An aromatic tyrosine, set between a glycine-rich stretch of helix and a patch of acidic and hydrophobic side chains, marks the site addressed here on an HPt domain-containing protein from Pirellulaceae. All structures are models, and every effect on binding is an estimate drawn from them that no experiment has tested.

Target sequence: MTTIDHQSLIYSDFGDDEDLAELVEMFVDEIPDRVQTMLDAADSSDWEQLGRIAHQMKGAAGSYGFSEVTNVAAVLEHACRQNASAETIQRALQDLVTMCLKMRAGTPG

Starting minibinder, 75 residues: SNDGNVVPMDRSREELKRMLLDAVEEEAGGDPDVSEELVERLIDKLLDRVPEVMDVDDGARSIVELVRRRARRRR

Structure prediction before any mutation:
């Protein structure tokens, strides 16, 4: 067993179908790169780009059955689009990154 | 730079399927390794799960990549 020992890991609702589980695995494999892109945008205070990435994360997570991630991504997207304070945006970003780090392919085991 | 089509699930299944098929055709670019039958099966399975939202462009890219991976394994 090589999983990180986190109490509340997040799995896709689609993991019980062999074909869909492969799509989910491909998406989960991309998550570290997507997280880094978000962090880079935030480091540059590029809230417009951060909002676009959050929008893309919302759509991709929703497409592959990660509904908890979709909701948190929507909060960040909204904060960026409404020109919320940097503090509000950073908190929403931290929440999304935390959720992303809990994402796993496969099924709970 | 990817602004993909994120579509709420208030669109008809037929419309979403057409959007995904069109996006797959565009992504595949006529690649003979991309089986239309397998693509349609994957799209149907995905839409049968009634995803909360649908990113049409990301979905199409991932489906094409999966089909290409399988074609490489089965030659």
């Amino acid at each position: 067993m090589t999983t990180i020992d986190h109490q509340s890991l997040i799995y896709s609702d689609f993991g019980d179908d062999e074909d869909l589980a492969e799509l989910v695995e491909m998406f989960v494999d991309e998550i570290p790169d997507r997280v880094q892109t978000m962090l880079d945008a935030a480091d540059s205070s590029d809230w417009e780009q951060l909002g676009r990435i959050a929008h893309q994360m919302k759509g991709a997570a929703g497409s592959y059955g990660f509904s908890e991630v979709t909701n948190v991504a929507a909060v960040l997207e909204h904060a960026c689009r409404q020109n919320a304070s940097a503090e509000t945006i950073q908190r929403a970003l931290q929440d999304l990154v935390t959720m992303c780090l809990k994402m796993r392919a496969g099924t709970p085991g | 730079s990817n602004d993909g089509n994120v579509v709420p699930m208030d669109r008809s299944r037929e419309e979403l399927k057409r959007m995904l098929l069109d996006a797959v055709e565009e992504e595949a670019g006529g690649d003979p390794d991309v089986s239309e039958e397998l693509v349609e099966r994957l799209i149907d399975k995905l839409l049968d799960r009634v995803p909360e939202v649908m990113d049409v462009d990301d979905g199409a890219r991932s489906i094409v990549e999966l089909v290409r991976r399988r074609a490489r394994r089965r030659r």

That tyrosine is the target's Tyr64. Binder helix 3 runs past it toward target Met26, Leu23 and Glu22, helix 2 faces the target segment from Asp13 to Leu20, and strand 2 lies beside target Ser63. Each round alters the working design, meaning the best one so far, and is compared with it.

Round 1 combines Glu52His and Leu66Lys. Binder Glu52 is a loop residue with no lasting target contact, while Leu66 on helix 3 rests against target Glu22 and Leu23. The predicted consequence is greatly weakened binding. The variant cannot be placed reliably on the target. A charge beside Leu23 is a plausible cause, though the two changes are not separated.

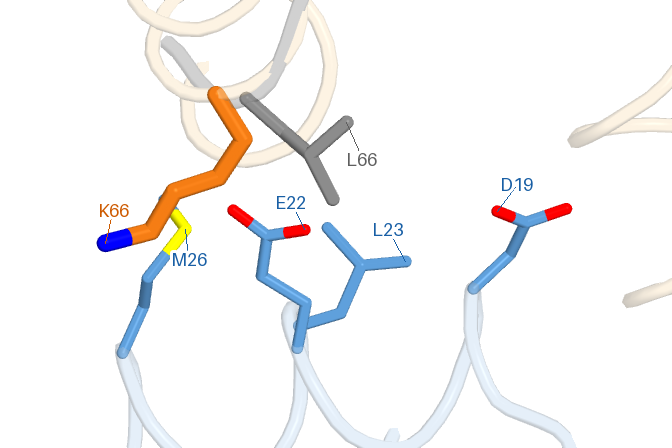
Leu66Lys overlaid on the earlier pose, with the old side chain gray, the new one orange, and target Asp19, Glu22, Leu23 and Met26 blue. Only one of the repeated predictions is pictured each time, with dashes for its possible hydrogen bonds; the discussion ignores those that don't recur across predictions.

Round 2 pairs Leu66Tyr with Arg70Ser, replacing the same leucine and a helix 3 arginine that forms salt bridges with target Asp19 and Glu22. If both are introduced, binding is expected to weaken sharply. Tyr66 hydrogen-bonds to target Asp19 and meets Glu22, Leu23 and Met26, while Ser70 makes no stable contact. Either the bulky ring or the lost charge pairing could be responsible.

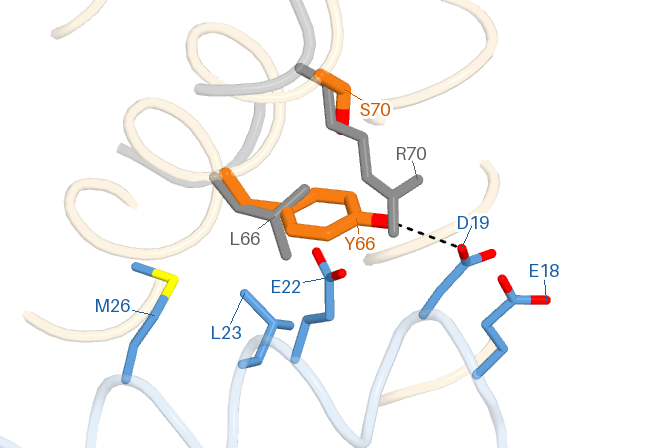
Leu66Tyr and Arg70Ser with target Glu18, Asp19, Glu22, Leu23 and Met26.

Round 3 makes Asn2Ser, in a loop with no steady target contact, and Leu42Arg, where helix 2 leans on target Asp19. Much weaker binding is computed for the pair. No dependable pose emerges, so contacts cannot explain the loss, although an arginine near an aspartate might look attractive.

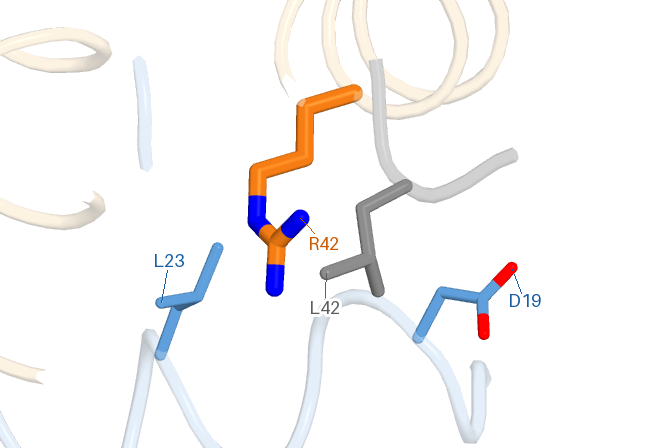
Leu42Arg with target Asp19 and Leu23.

Round 4 brings Asp3Ser and Met54Phe. Binder Asp3, in a loop, has no regular partner, and Met54 on strand 2 grazes target Ser63. In the modelled complex, the variant is about neutral for affinity and is not kept. Ser3 stays free and Phe54 settles against Ser63, but binder Arg49 loses its hydrogen bond to the backbone of target Asp13, perhaps offsetting the added packing.

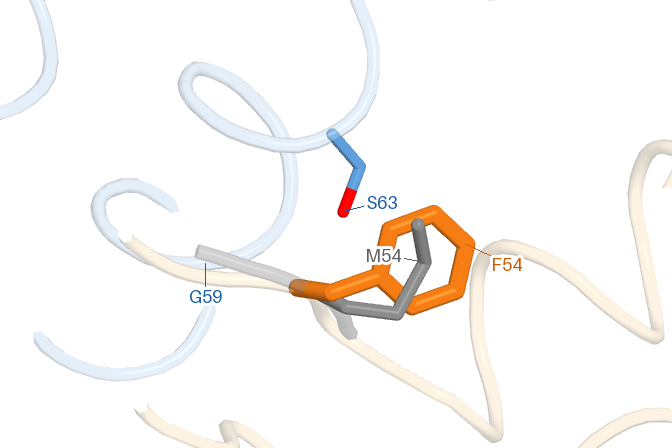
Met54Phe with target Gly59 and Ser63.

Round 5 evaluates Leu66Phe alone, at the position over target Glu22 and Leu23. This binder is predicted to bind more weakly than the working design. The ring also reaches target Asp19 and Met26, yet binder Ile63 leaves target Leu23 and binder Arg49 loses its backbone hydrogen bond. An aromatic ring may be too large to sit here without shifting other residues, which would fit the tyrosine result too.

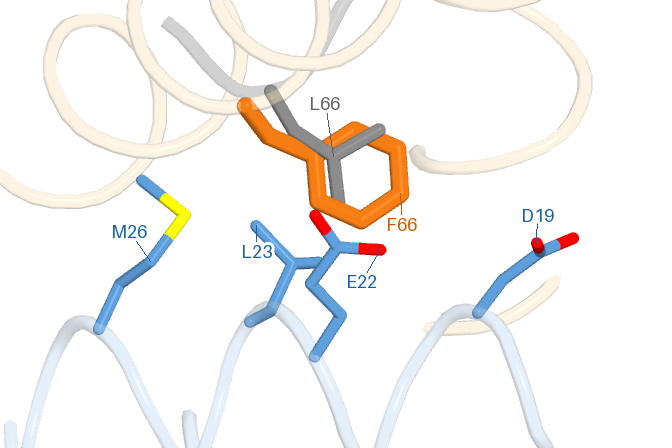
Leu66Phe with target Asp19, Glu22, Leu23 and Met26.

Round 6 joins Ser1Asn, at the binder's unengaged N-terminus, with Leu46Phe, whose helix 2 leucine nestles against target Phe14 and Leu20. The modelled consequence is weakened binding. Asn1 finds no partner, and Phe46 contacts target Ser63 and Tyr64 instead of the original pair, probably leaving that hydrophobic patch less well covered.

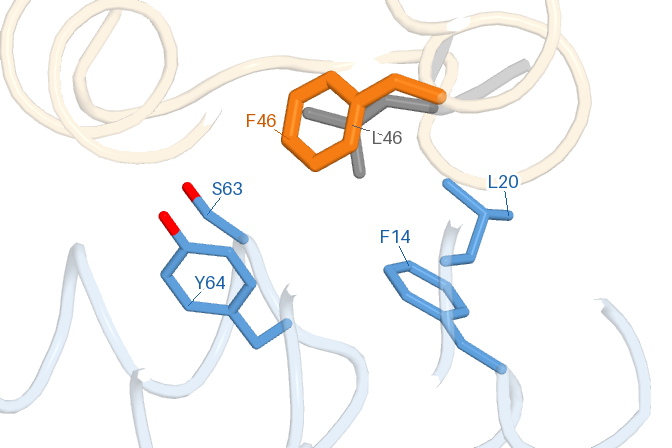
Leu46Phe with target Phe14, Leu20, Ser63 and Tyr64.

Round 7 is Arg49Gly. This helix 2 arginine hydrogen-bonds to the backbone of target Asp13, lies along Phe14 and Leu20, and forms a salt bridge with Asp16. If glycine takes its place, predicted binding falls steeply. No trustworthy pose remains, presumably because both the charged tip and the aliphatic stem are gone. Glycine may also loosen the helix.

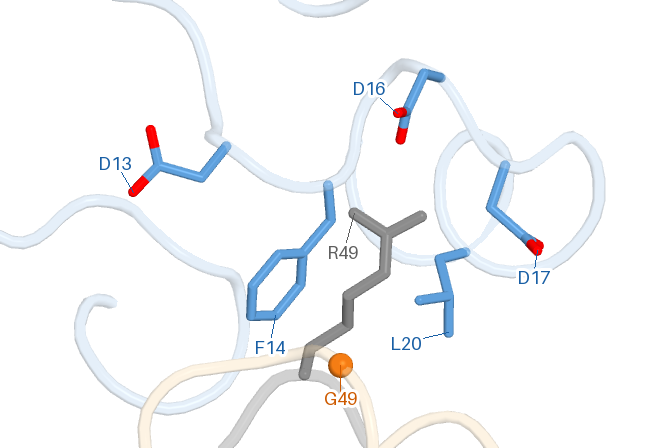
Arg49Gly overlaid on the earlier pose, with target Asp13, Phe14, Asp16, Asp17 and Leu20.

Round 8 tries Arg49Asn, giving the same position beside the target's Asp13 loop a short polar side chain. Far weaker binding is computed, again with an uncertain placement. Polarity alone seems insufficient, since asparagine can donate hydrogen bonds but lacks the reach and charge of arginine.

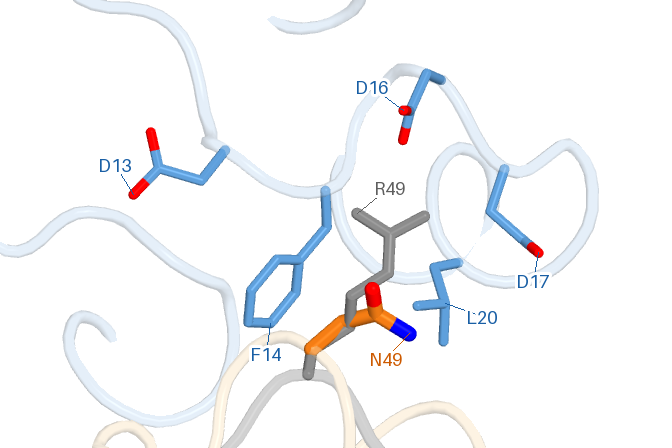
Arg49Asn overlaid on the earlier pose, with target Asp13, Phe14, Asp16, Asp17 and Leu20.

Round 9 takes Leu46Phe by itself, replacing the leucine on target Phe14 and Leu20. For the complex, this is predicted to be an affinity-reducing change. The ring again moves to target Ser63 and Tyr64, so this change is enough to account for round 6. It probably does not fit the space that leucine fills.

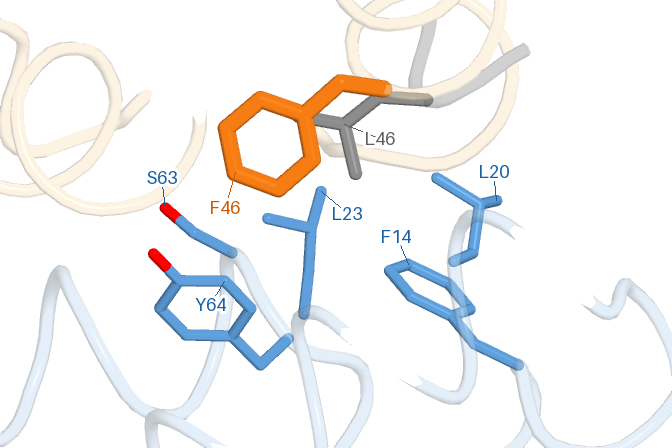
Leu46Phe with target Phe14, Leu20, Leu23, Ser63 and Tyr64.

Round 10 evaluates Gly59Leu on binder helix 3, where the glycine only brushes target Tyr64. This binder is predicted to bind more strongly and becomes the working design. Leu59 presses against target Ser63 and Tyr64, and binder Ser62 now packs against that tyrosine too. The leucine likely fills a gap and gives the aromatic ring a nonpolar neighbour.

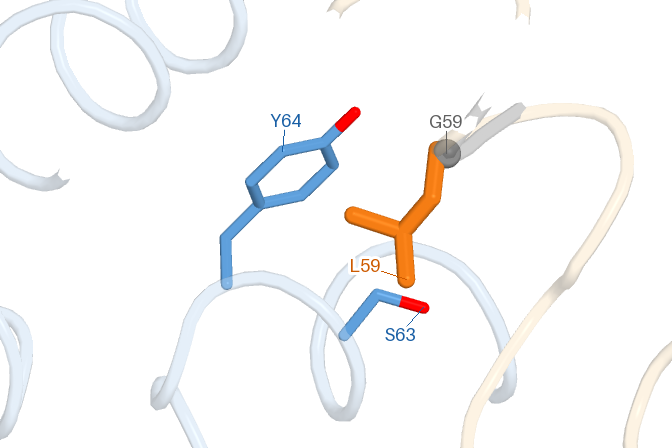
Gly59Leu with target Ser63 and Tyr64.

Round 11 makes Leu46Tyr, once more at the leucine covering target Phe14 and Leu20. The expected consequence is weakened binding. Tyr46 keeps Leu20 and hydrogen-bonds to the backbone of target Ser63, but gives up Phe14. Binder Asp55 loses its hold on target Gly59 and Ser63, and binder Asp58 its backbone hydrogen bond to target Tyr64. Like phenylalanine, tyrosine appears too bulky here.

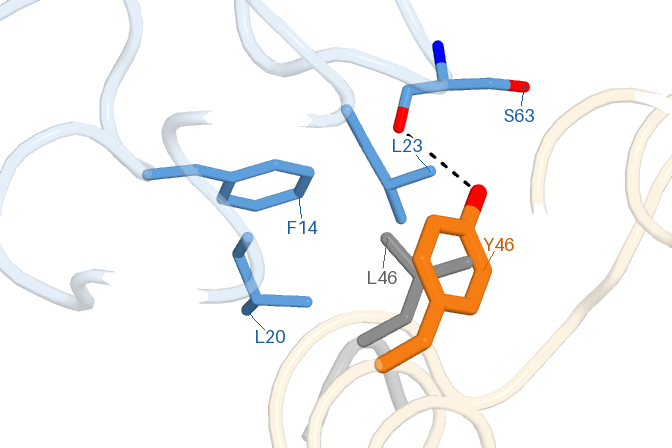
Leu46Tyr with target Phe14, Leu20, Leu23 and Ser63.

Round 12 combines Ile63Val and Glu65Leu on helix 3, where the old residues touch target Leu23 and Met26, respectively. If both are introduced, modelled binding weakens. Val63 hardly reaches Leu23, while Leu65 stays on Met26. Binder Arg69 gains a salt bridge with target Glu22, but some contacts with target Phe14 and Tyr64 disappear. The binder may shift as a whole, and neither change can be singled out.

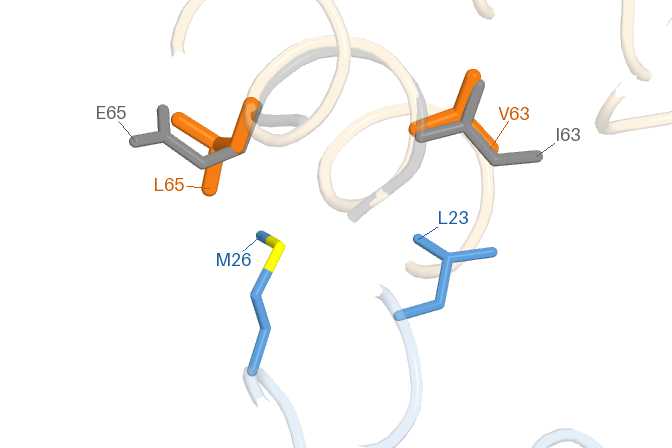
Ile63Val and Glu65Leu with target Leu23 and Met26.

Round 13 is Asp58Pro. This helix 3 aspartate pairs with target Arg34 and hydrogen-bonds to Tyr64, but sits near the like charge of Glu30. Essentially unaltered binding is computed, and the change is not kept. Pro58 just skims Tyr64. Binder Asp55 and Arg61 lose contacts, while binder Met54 gains packing against target Lys58 and Gly59. That packing and the relief of repulsion may balance the losses.

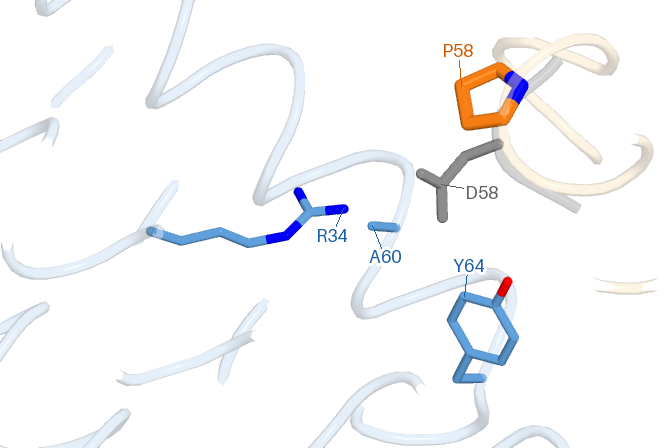
Asp58Pro with target Arg34, Ala60 and Tyr64.

Round 14 makes Glu65Asn, shortening the helix 3 side chain that lies on target Met26. In the modelled complex, the change reduces affinity. Asn65 still meets Met26 and binder Met54 picks up target Gly59, but binder Asp55 and Asp58 lose hydrogen bonds to target Ser63 and Tyr64. The local contacts do not explain these distant losses.

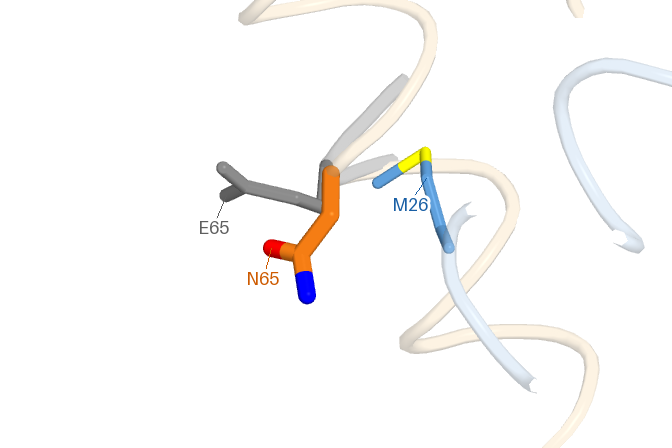
Glu65Asn with target Met26.

Round 15 evaluates Arg73Val, at a helix 3 arginine salt-bridged to target Glu22. This binder is predicted to bind about as strongly as the working design, which stays in place. Val73 has no lasting contact. Elsewhere, binder Asp3 gains a backbone hydrogen bond to target His55, and binder Glu65 nears the like charge of target Glu30. The bridge may be dispensable because binder Arg70 also pairs with Glu22.

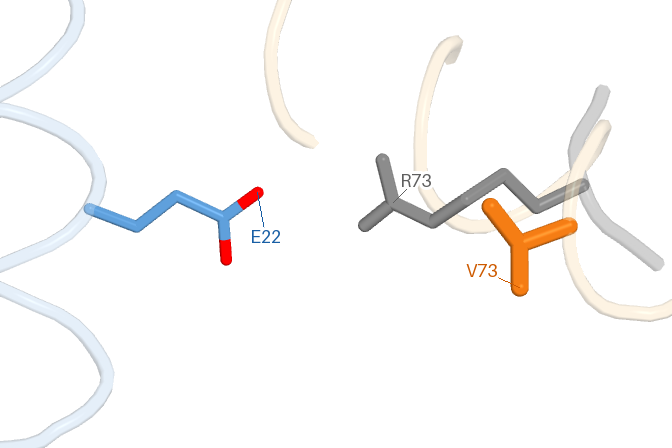
Arg73Val with target Glu22.

Round 16 pairs Val6Ile with Arg70Glu. Binder Val6 on strand 1 touches target His55, and Arg70 bridges target Asp19 and Glu22. The predicted consequence is preserved binding, and neither change is carried forward. Ile6 adds contact with target Gly59, Glu70 faces the like charge of Glu22, and binder Arg49 gains a salt bridge with target Asp17. Either the old bridges matter little or the gains mask their loss.

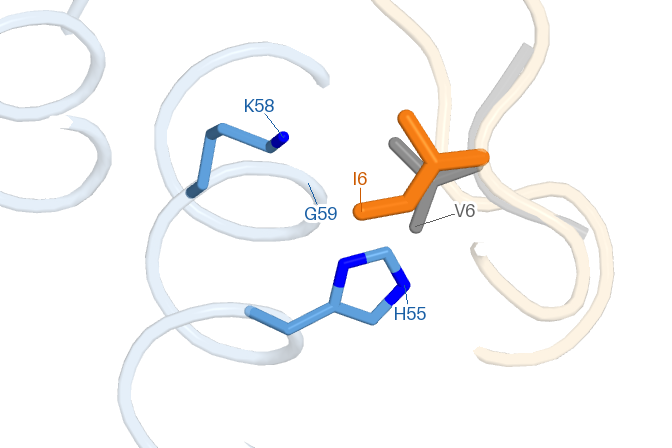
Val6Ile with target His55, Lys58 and Gly59.

Round 17 combines Val50Ile and Val53Tyr. Binder Val50, in a loop, has no steady partner, and Val53 on strand 2 only grazes target Lys58, Gly59, Gly62, Ser63 and Thr70. If both are introduced, binding is expected to improve, and they join the working design. Ile50 reaches target Phe14 and Ser63, and Tyr53 lies on Thr70, although binder Ile63 leaves target Leu23. The larger side chains probably fill loose space, with their separate shares unknown.

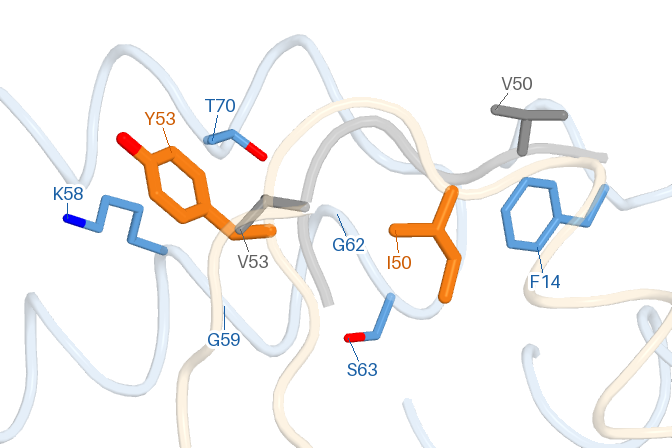
Val50Ile and Val53Tyr with target Phe14, Lys58, Gly59, Gly62, Ser63 and Thr70.

Round 18 makes Leu59Lys, at the binder leucine resting on target Ser63 and Tyr64. Much weaker binding is computed. Lys59 keeps both contacts and adds a hydrogen bond to Ser63, and binder Lys45 and Pro51 gain packing. However, binder Ile50 comes off target Phe14 and Ser63, and binder Asp55 off target Gly59. Partly burying a charge likely costs more than the new contacts return.

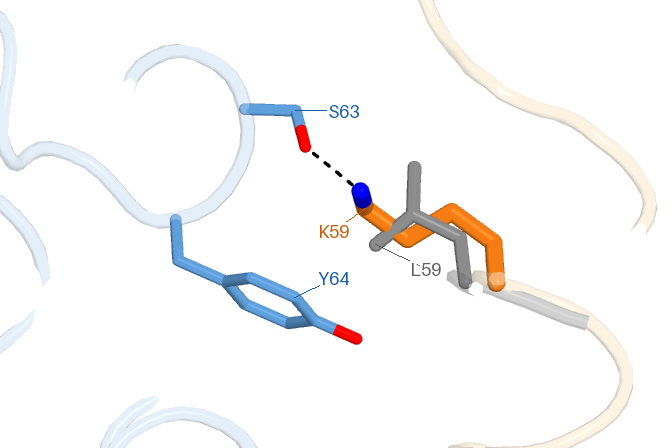
Leu59Lys with target Ser63 and Tyr64.

Round 19 brings Arg49Pro and Arg70Leu. Binder Arg49 engages target Asp13, Phe14 and Asp16, while Arg70 pairs with target Asp19 and Glu22. In complex with the target, the variant is predicted to lose a great deal of affinity, and its position cannot be modelled with confidence. The earlier Arg49 variants and proline's tendency to break helices point to position 49, though this pair does not isolate it.

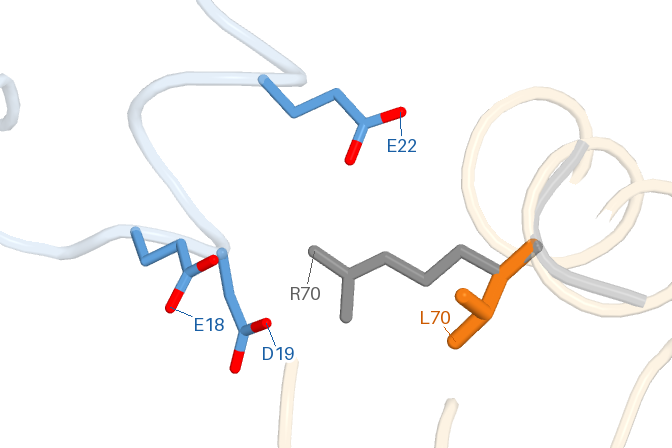
Arg70Leu overlaid on the earlier pose, with target Glu18, Asp19 and Glu22.

The best design is that of round 17, carrying Val50Ile, Val53Tyr and Gly59Leu. Its interface is modelled with confidence, and its predicted binding is far better than that of the start.

Final sequence: SNDGNVVPMDRSREELKRMLLDAVEEEAGGDPDVSEELVERLIDKLLDRIPEYMDVDDLARSIVELVRRRARRRR

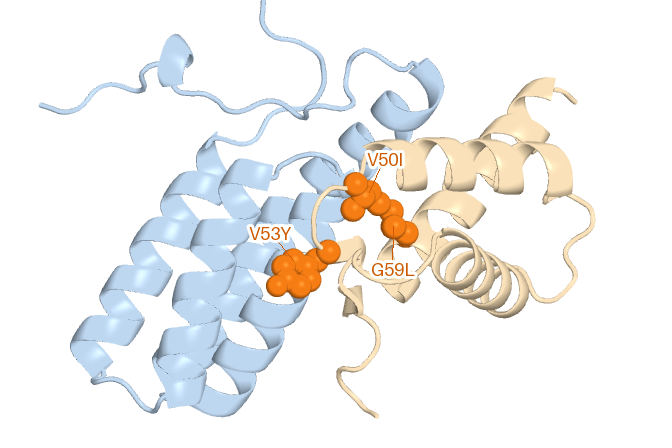
The whole final complex, with the target pale blue, the binder pale orange, and the side chains that differ from the start as orange spheres.

The predictions favor a binder that covers this target's hydrophobic residues with well-fitted aliphatic side chains: Leu46 on target Phe14, Leu20 and Leu23, Leu59 on target Ser63 and Tyr64, and Leu66 on target Glu22, Leu23 and Met26. They also favor a long, positive Arg49 against the target's Asp13 to Asp16 loop, and Ile50 with Tyr53, tested only together, to reach target Phe14, Ser63 and Thr70. At binder position 65, glutamate is preferred to asparagine. The salt bridges from binder positions 58 and 73, and possibly 70, look more negotiable.

They disfavor aromatic rings at binder positions 46 and 66, lysine at 59, and every tested replacement of Arg49. Positive charges at 42 and 66 are suspect too, though seen only alongside other changes. Although much of the site is acidic, the models favor keeping the binder's packing positions nonpolar and adding bulk where the existing side chain falls short of the target.